A minibinder against a DUF4288 domain-containing protein

The starting design was an 85-residue minibinder that lay with a strand and a helix against its target, a DUF4288 domain-containing protein from Flavobacteriia. Nothing here was measured; every structure and every outcome was computed.

Target sequence: MSANEKISNKKGNWYIAEIIEKREPFNNNKENDLRRVVTWGNFHLIKAESPKLAYEKAVKIGKDGEINFTNSDNVEMEYTFVGIADLIPIYEDNIEDGSELMWTNYGSISNRKSEKFVRTEEDILQNIKLKKD

Starting binder sequence: MDEERSSEFLLDIGADRYRVEIVTIVFEDGSAQVALRLYPLPGSGSSVSSREPRDFEFRYPASGRTREELEEAALVSAAYLARRE

A model of the two together, with the target as the first chain:
């Protein structure tokens, strides 16, 4: 086992991108801008030499994931790339146990609302399963 | 107690068409393994390109995703990987 279990980020080459995709029937009424579509935000770790290159990689990942398929009900479906919701550089020199990777500012809210963001240990842990063999 | 299911899909990655066989196993802990085999179909732009099936395998943590959501996530991931080559 390696004595070093960390990724060097001294050059600031690592980013987290949130990539937005949507799922809908291929023949959905695209003229209805208020139509409801299943939307996913997928988070990707990206290595790049600059923020612009990281953004371009994130866009390529999103576009390369576009598909059409026919589901078990014989309905043609599609996943299409919507855009990049966020691109966050990792500022830590090393990506290791305890490193801060990203943050969200929820703004100025009441203390009561602030406390509603948290869940109990039991609630969080019951939905987390570890790999086995 | 593991639950295994097989499904088939027609999949388009750009101009390339595939018949996809998916085997999904949901383990007792709620995690899942999704194995895909993509069989190229006639009518692709290149007849010289590989006629061999392409295999992909993904593992997913227990997350509350349905089988359909897991299989579709795997299709999206496979398309991404296939386009890189």

The binder's first strand paired with a target strand through backbone hydrogen bonds to Asn68 and Thr70, while the binder's Phe9 and Leu11 rested on the target's Phe69 and Ile67. The binder's helix ran from the target's Arg23 and Trp40, across the same hydrophobic patch, to a target helix bearing Ile61 and Asp64. Each step mutated the best design so far, called the parent, and was judged against it.

The E72W variant was predicted to be far less able to bind the target. In the binder's helix, Glu72 had lain against the target's Arg23, Phe69 and Tyr79, forming a salt bridge with the arginine and a hydrogen bond with the tyrosine. With tryptophan, no reliable bound arrangement emerged, probably because a bulky, neutral ring could not replace the carboxylate.

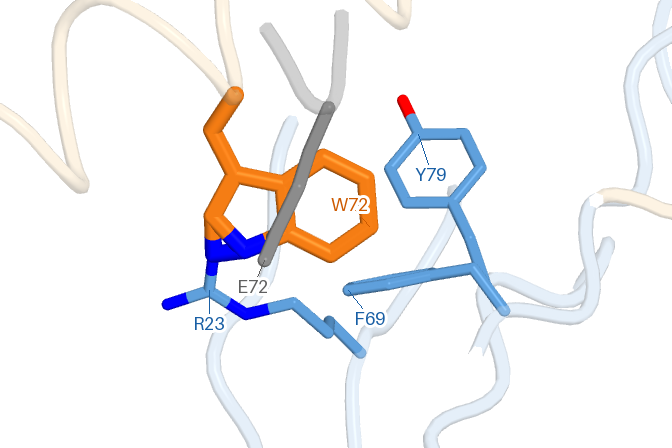
E72W beside the target's Arg23, Phe69 and Tyr79, with the old side chain in gray, the new one in orange and target residues in blue. Each close-up shows one of several predicted models, with close polar atoms joined by dashes; the description keeps to bonds found in a majority of the models.

The binder with R59H and E69S was a far weaker predicted hit than the parent. Its Arg59, on the fourth strand, had only grazed the target's Lys131, whereas Glu69, in the helix, had leaned on the target's Trp40. The variant could not be placed with confidence. The fuller contact made position 69 the likelier cause, although the mutations were not separated.

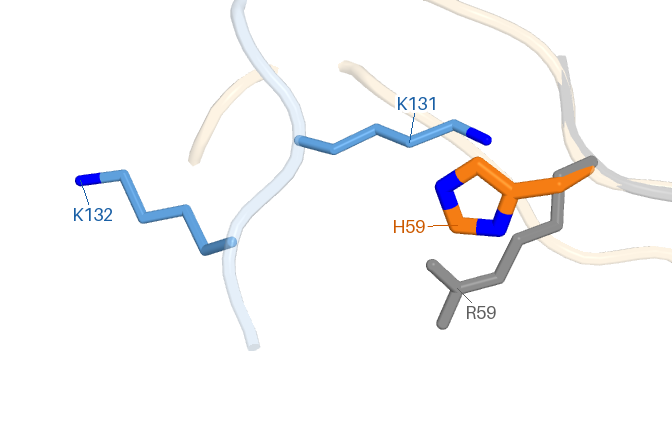
R59H, overlaid on the parent's pose, with the target's Lys131 and Lys132.

Following L75I, the target was expected to be bound far less well. The binder's Leu75 had reached from the helix to the target's Phe69, and the isoleucine variant gave no dependable complex. Isoleucine is similarly hydrophobic but branches closer to the backbone, which suggested that shape mattered against this ring.

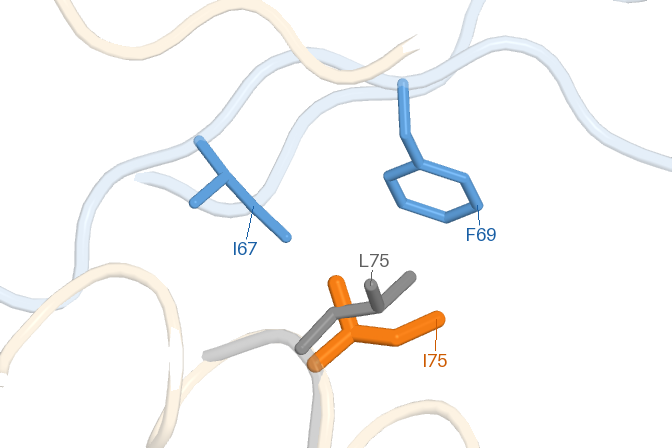
L75I, overlaid on the parent's pose, with the target's Ile67 and Phe69.

The next step combined D12Q and R84N, which improved predicted binding. On the binder's first strand, Gln12 kept the backbone hydrogen bond to the target's Asn68 while removing a negative charge near the target's Glu76. In the helix, Asn84 gained a hydrogen bond to the target's Asp64, where arginine had made no lasting contact. Either change could have helped, and the double variant became the parent.

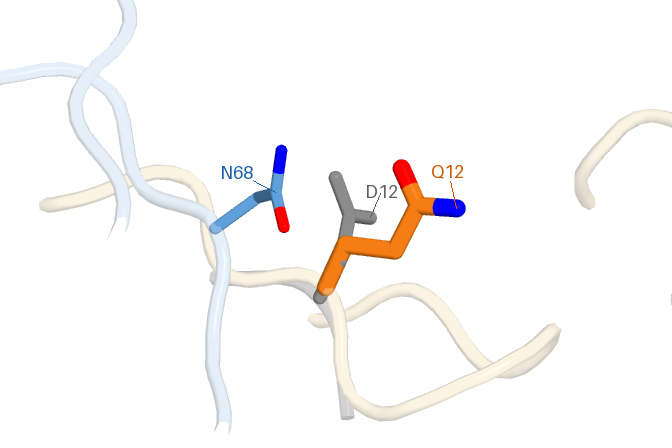
D12Q beside the target's Asn68.

Swapping in A62E left predicted binding about the same. Ala62, in a binder loop, had rested against the target's Lys129, and glutamate instead brushed the target's Asn127 and Ile128. This edge of the interface appeared tolerant, but the mutation was not carried forward.

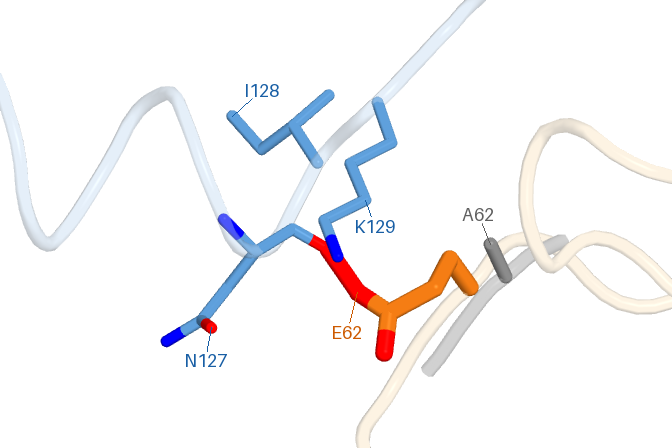
A62E with the target's Asn127, Ile128 and Lys129.

The E69N variant was computed to be much less able to bind. The binder's Glu69 had lain against the target's Trp40, and changing it alone was enough to leave the binding mode uncertain. Asparagine is shorter and uncharged, so it may have lacked either the reach or the charge that suited this site.

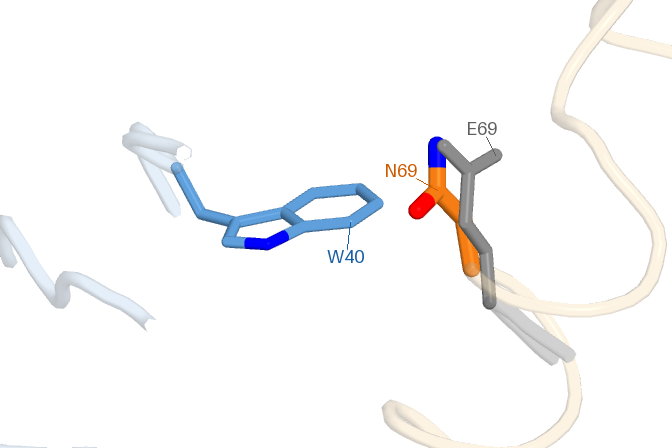
E69N beside the target's Trp40.

With Q12E and N84R, the binder was a weaker predicted hit than the parent. Glu12 preserved the backbone bond to the target's Asn68 but returned a negative charge to the neighbourhood of the target's Glu76, and Arg84 lost the hydrogen bond to the target's Asp64. A new bond from the binder's Arg83 to the backbone of the target's Lys63 apparently did not compensate. Since both positions again changed together, their shares remained unknown.

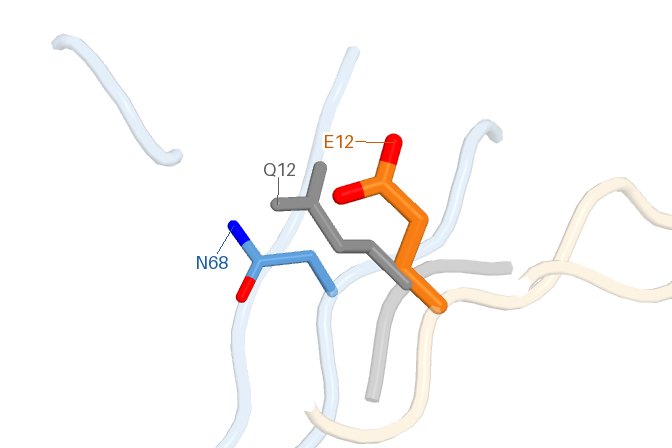
Q12E beside the target's Asn68.

After L10V and E72Y, modelled binding was far worse than the parent's. The binder's Leu10 had paired through its backbone with the target's Thr70, and Glu72 had engaged the target's Arg23 and Tyr79. No trustworthy complex was obtained. The result resembled that of tryptophan at position 72, again pointing to an aromatic ring replacing the carboxylate, though the valine may have contributed.

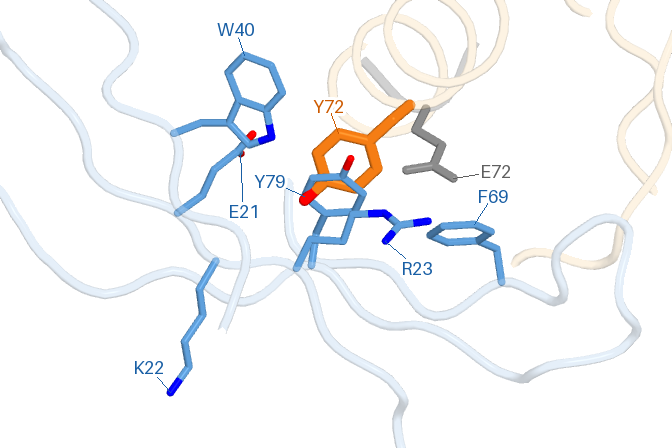
E72Y, overlaid on the parent's pose, with the target's Glu21, Lys22, Arg23, Trp40, Phe69 and Tyr79.

Next came I13V, which left predicted binding essentially alone. At this position on the binder's first strand, both isoleucine and valine only skimmed the target's Ile67, so a slightly smaller branched side chain presumably gave up little. The parent kept Ile13.

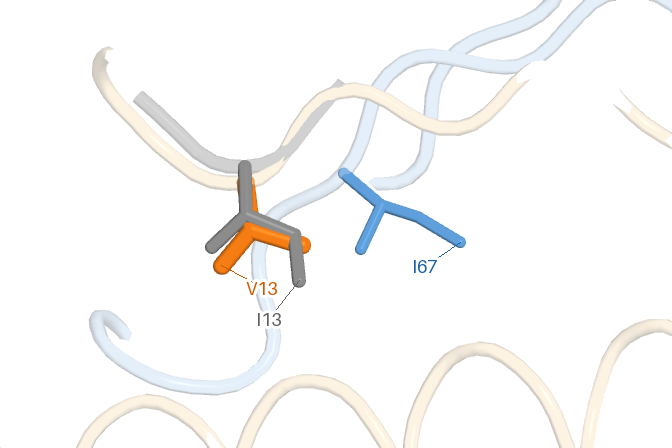
I13V beside the target's Ile67.

Introducing E69K made the design a far weaker binder in the prediction. Where the parent had set Glu69 against the target's Trp40, the variant had no well-defined placement. Lysine has ample length, so taken with the asparagine result, this suggested that reach was insufficient and that glutamate's charge or shape mattered.

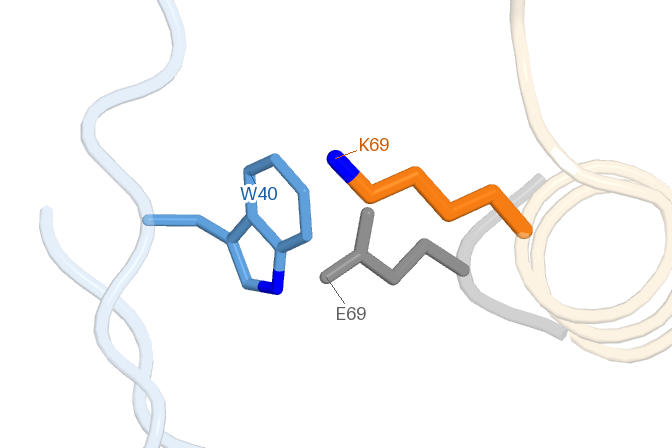
E69K beside the target's Trp40.

The L11F variant was expected to be far less able to bind. The binder's Leu11 had touched the target's Ile67 from between the residues that hydrogen-bonded to the target strand. With phenylalanine, no convincing complex formed in the model. The larger, rigid ring may have crowded the strand pairing.

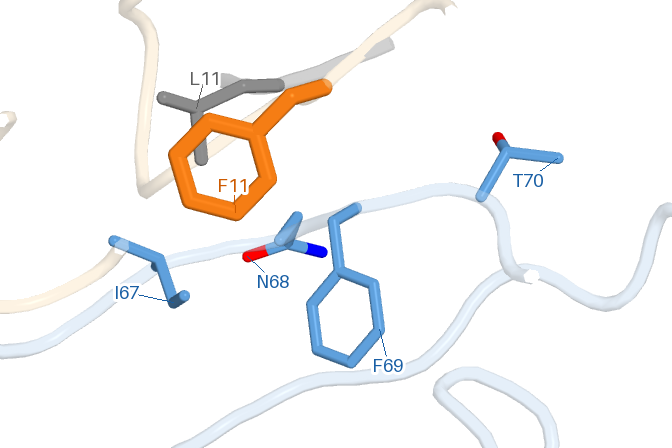
L11F, overlaid on the parent's pose, with the target's Ile67, Asn68, Phe69 and Thr70.

The binder with F9Y was a stronger predicted hit than the parent. On the first strand, Tyr9 retained phenylalanine's contact with the target's Phe69 and extended to the target's Asn71, while the binder's Leu10 settled against the target's Thr70. The hydroxyl plausibly suited the polar border of this hydrophobic patch. This variant became the parent.

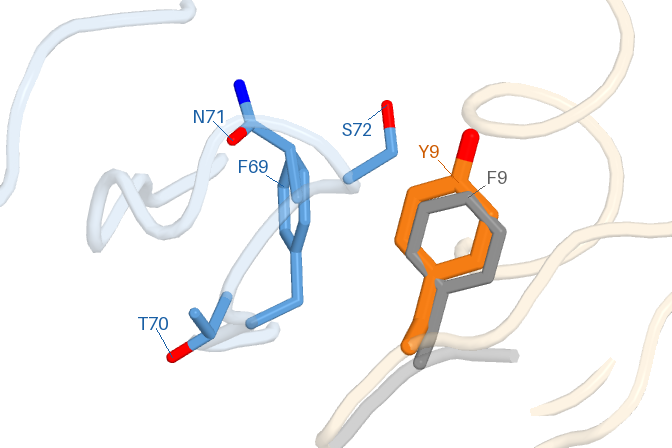
F9Y with the target's Phe69, Thr70, Asn71 and Ser72.

Following L11Q and E69K, the target was predicted to be bound much more poorly. The binder's Leu11 and Glu69 had met the target's Ile67 and Trp40, respectively, and the variant could not be positioned reliably. Because E69K had been very damaging by itself, the step revealed little about glutamine at position 11.

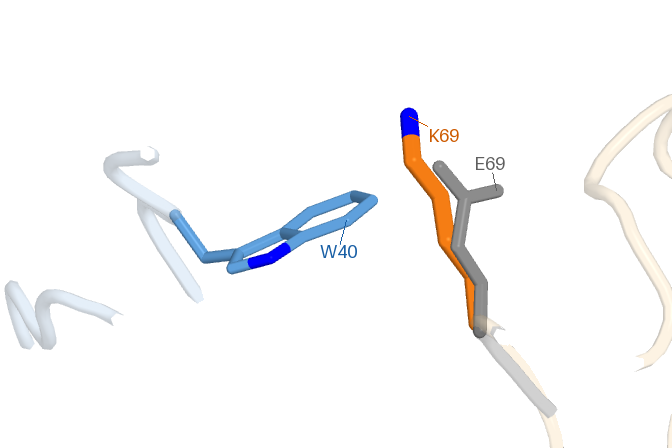
E69K, overlaid on the parent's pose, with the target's Trp40.

Another step paired E8R with V76A, which greatly worsened computed binding. On the binder's first strand, Glu8 had grazed the target's Ser72, and arginine added only glancing contacts with Thr70 and Asn71. In the binder's helix, Val76 had fitted against the target's Gly65, Ile67 and Tyr79, whereas alanine reached only Ile67. Lost hydrophobic packing was the likelier explanation, though neither mutation was tried alone.

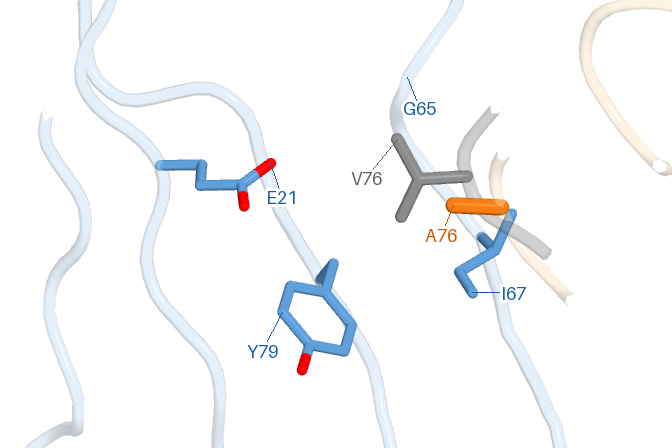
V76A with the target's Glu21, Gly65, Ile67 and Tyr79.

Swapping in A62W and A82L gave a stronger predicted binder. In this parent, the loop residue Ala62 rested on the target's Ile128, and tryptophan kept that partner. Position 82, in the binder's helix, made no persistent target contact before or after. The indole may have covered more of Ile128, but the contacts did not explain the gain. Both mutations passed into the new parent.

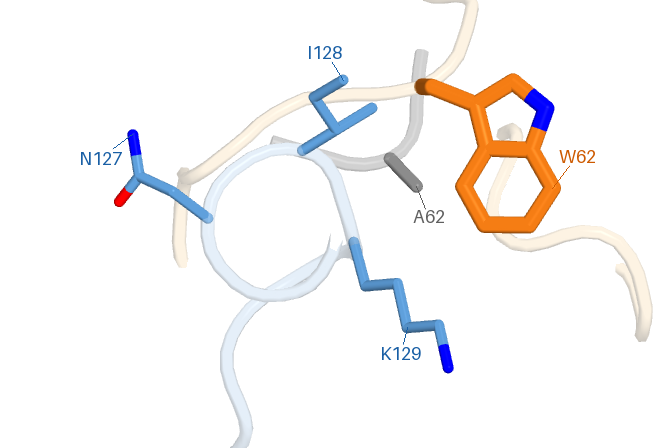
A62W with the target's Asn127, Ile128 and Lys129.

The variant carrying R67K and N84H was predicted to be far less able to bind. Early in the binder's helix, Lys67 lost arginine's faint contacts with the target's Lys131 and Asp133. At the other end, Asn84 had by now been hydrogen-bonding to the target's Lys60 and Asp64, whereas histidine merely lay against Lys60. Losing those bonds seemed the greater cost, although position 67 could not be excluded.

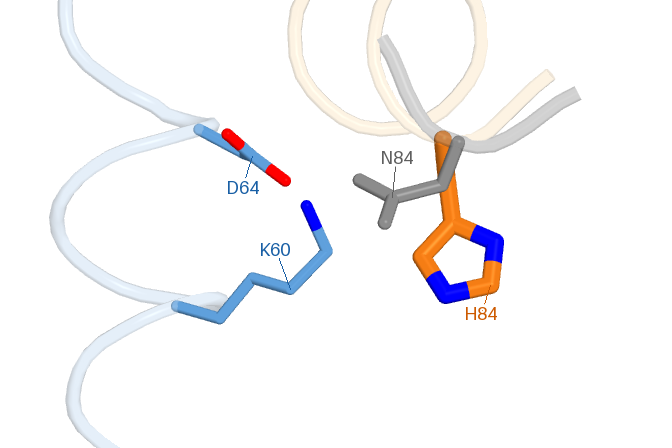
N84H with the target's Lys60 and Asp64.

With L70I, the binder was predicted to be a hit comparable to the parent. Leu70, in its helix, had rested on the target's Leu130, and isoleucine did not sustain that contact. The interaction with this target loop therefore seemed to contribute little. The parent was retained.

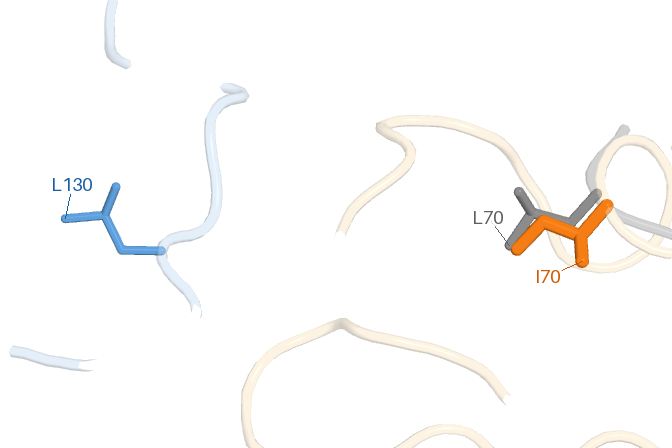
L70I beside the target's Leu130.

Following T66W and R67Y, the target was expected to be bound less well. Where a binder loop entered the helix, Thr66 and Arg67 had lightly touched the target's tail between Leu130 and Asp133, and neither aromatic replacement held a contact. The binder's Glu68 also came near the target's like-charged Asp73. Repulsion, or a poor match between large rings and the charged tail, may have been responsible, and the mutations were dropped.

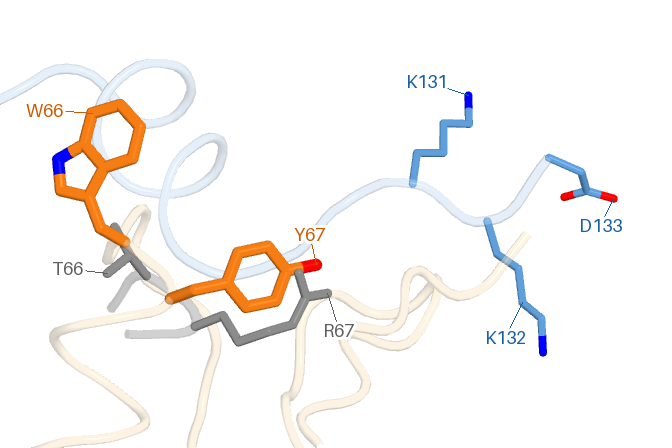
T66W and R67Y with the target's Lys131, Lys132 and Asp133.

The best design overall carried F9Y, D12Q, A62W, A82L and R84N. It was predicted to bind far better than the starting design, and its interface was modelled with confidence.

Final binder sequence: MDEERSSEYLLQIGADRYRVEIVTIVFEDGSAQVALRLYPLPGSGSSVSSREPRDFEFRYPWSGRTREELEEAALVSAAYLLRNE

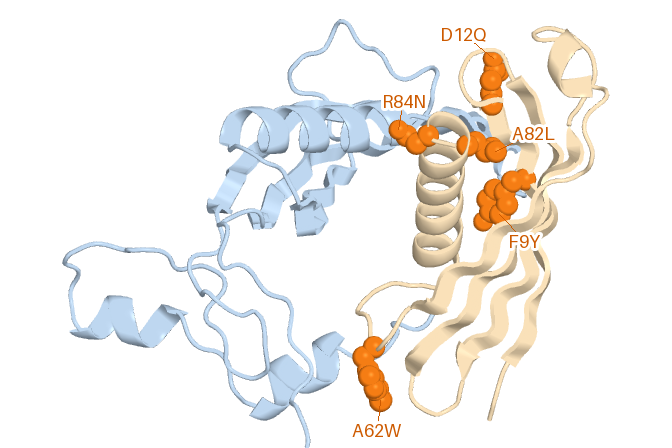
The whole final complex, with the target in pale blue, the binder in pale orange and side chains that differ from the start as orange spheres.

The predictions favored a binder that paired its first strand with the target's Asn68 and Thr70 and covered the target's Ile67 and Phe69 with closely fitting side chains: tyrosine at binder position 9, leucine at 11 and 75, and probably valine at 76. They also favored glutamate at 69, against the target's Trp40, and at 72, against the target's Arg23 and Tyr79. Neutral Gln12 together with hydrogen-bonding Asn84 improved the binder, as did Trp62 together with Leu82, although each benefit was seen only for the pair.

The predictions disfavored added bulk at binder position 11, altered branching at 75 and every tested replacement of Glu69 or Glu72. Paired mutations argued less directly against a negative charge at 12, a smaller side chain at 76, aromatic rings at 66 and 67, and the loss of hydrogen bonding at 84. Binder positions 13, 62 and 70 tolerated the changes tried, whereas at the centre of the interface even one hydrophobic residue did not readily substitute for another.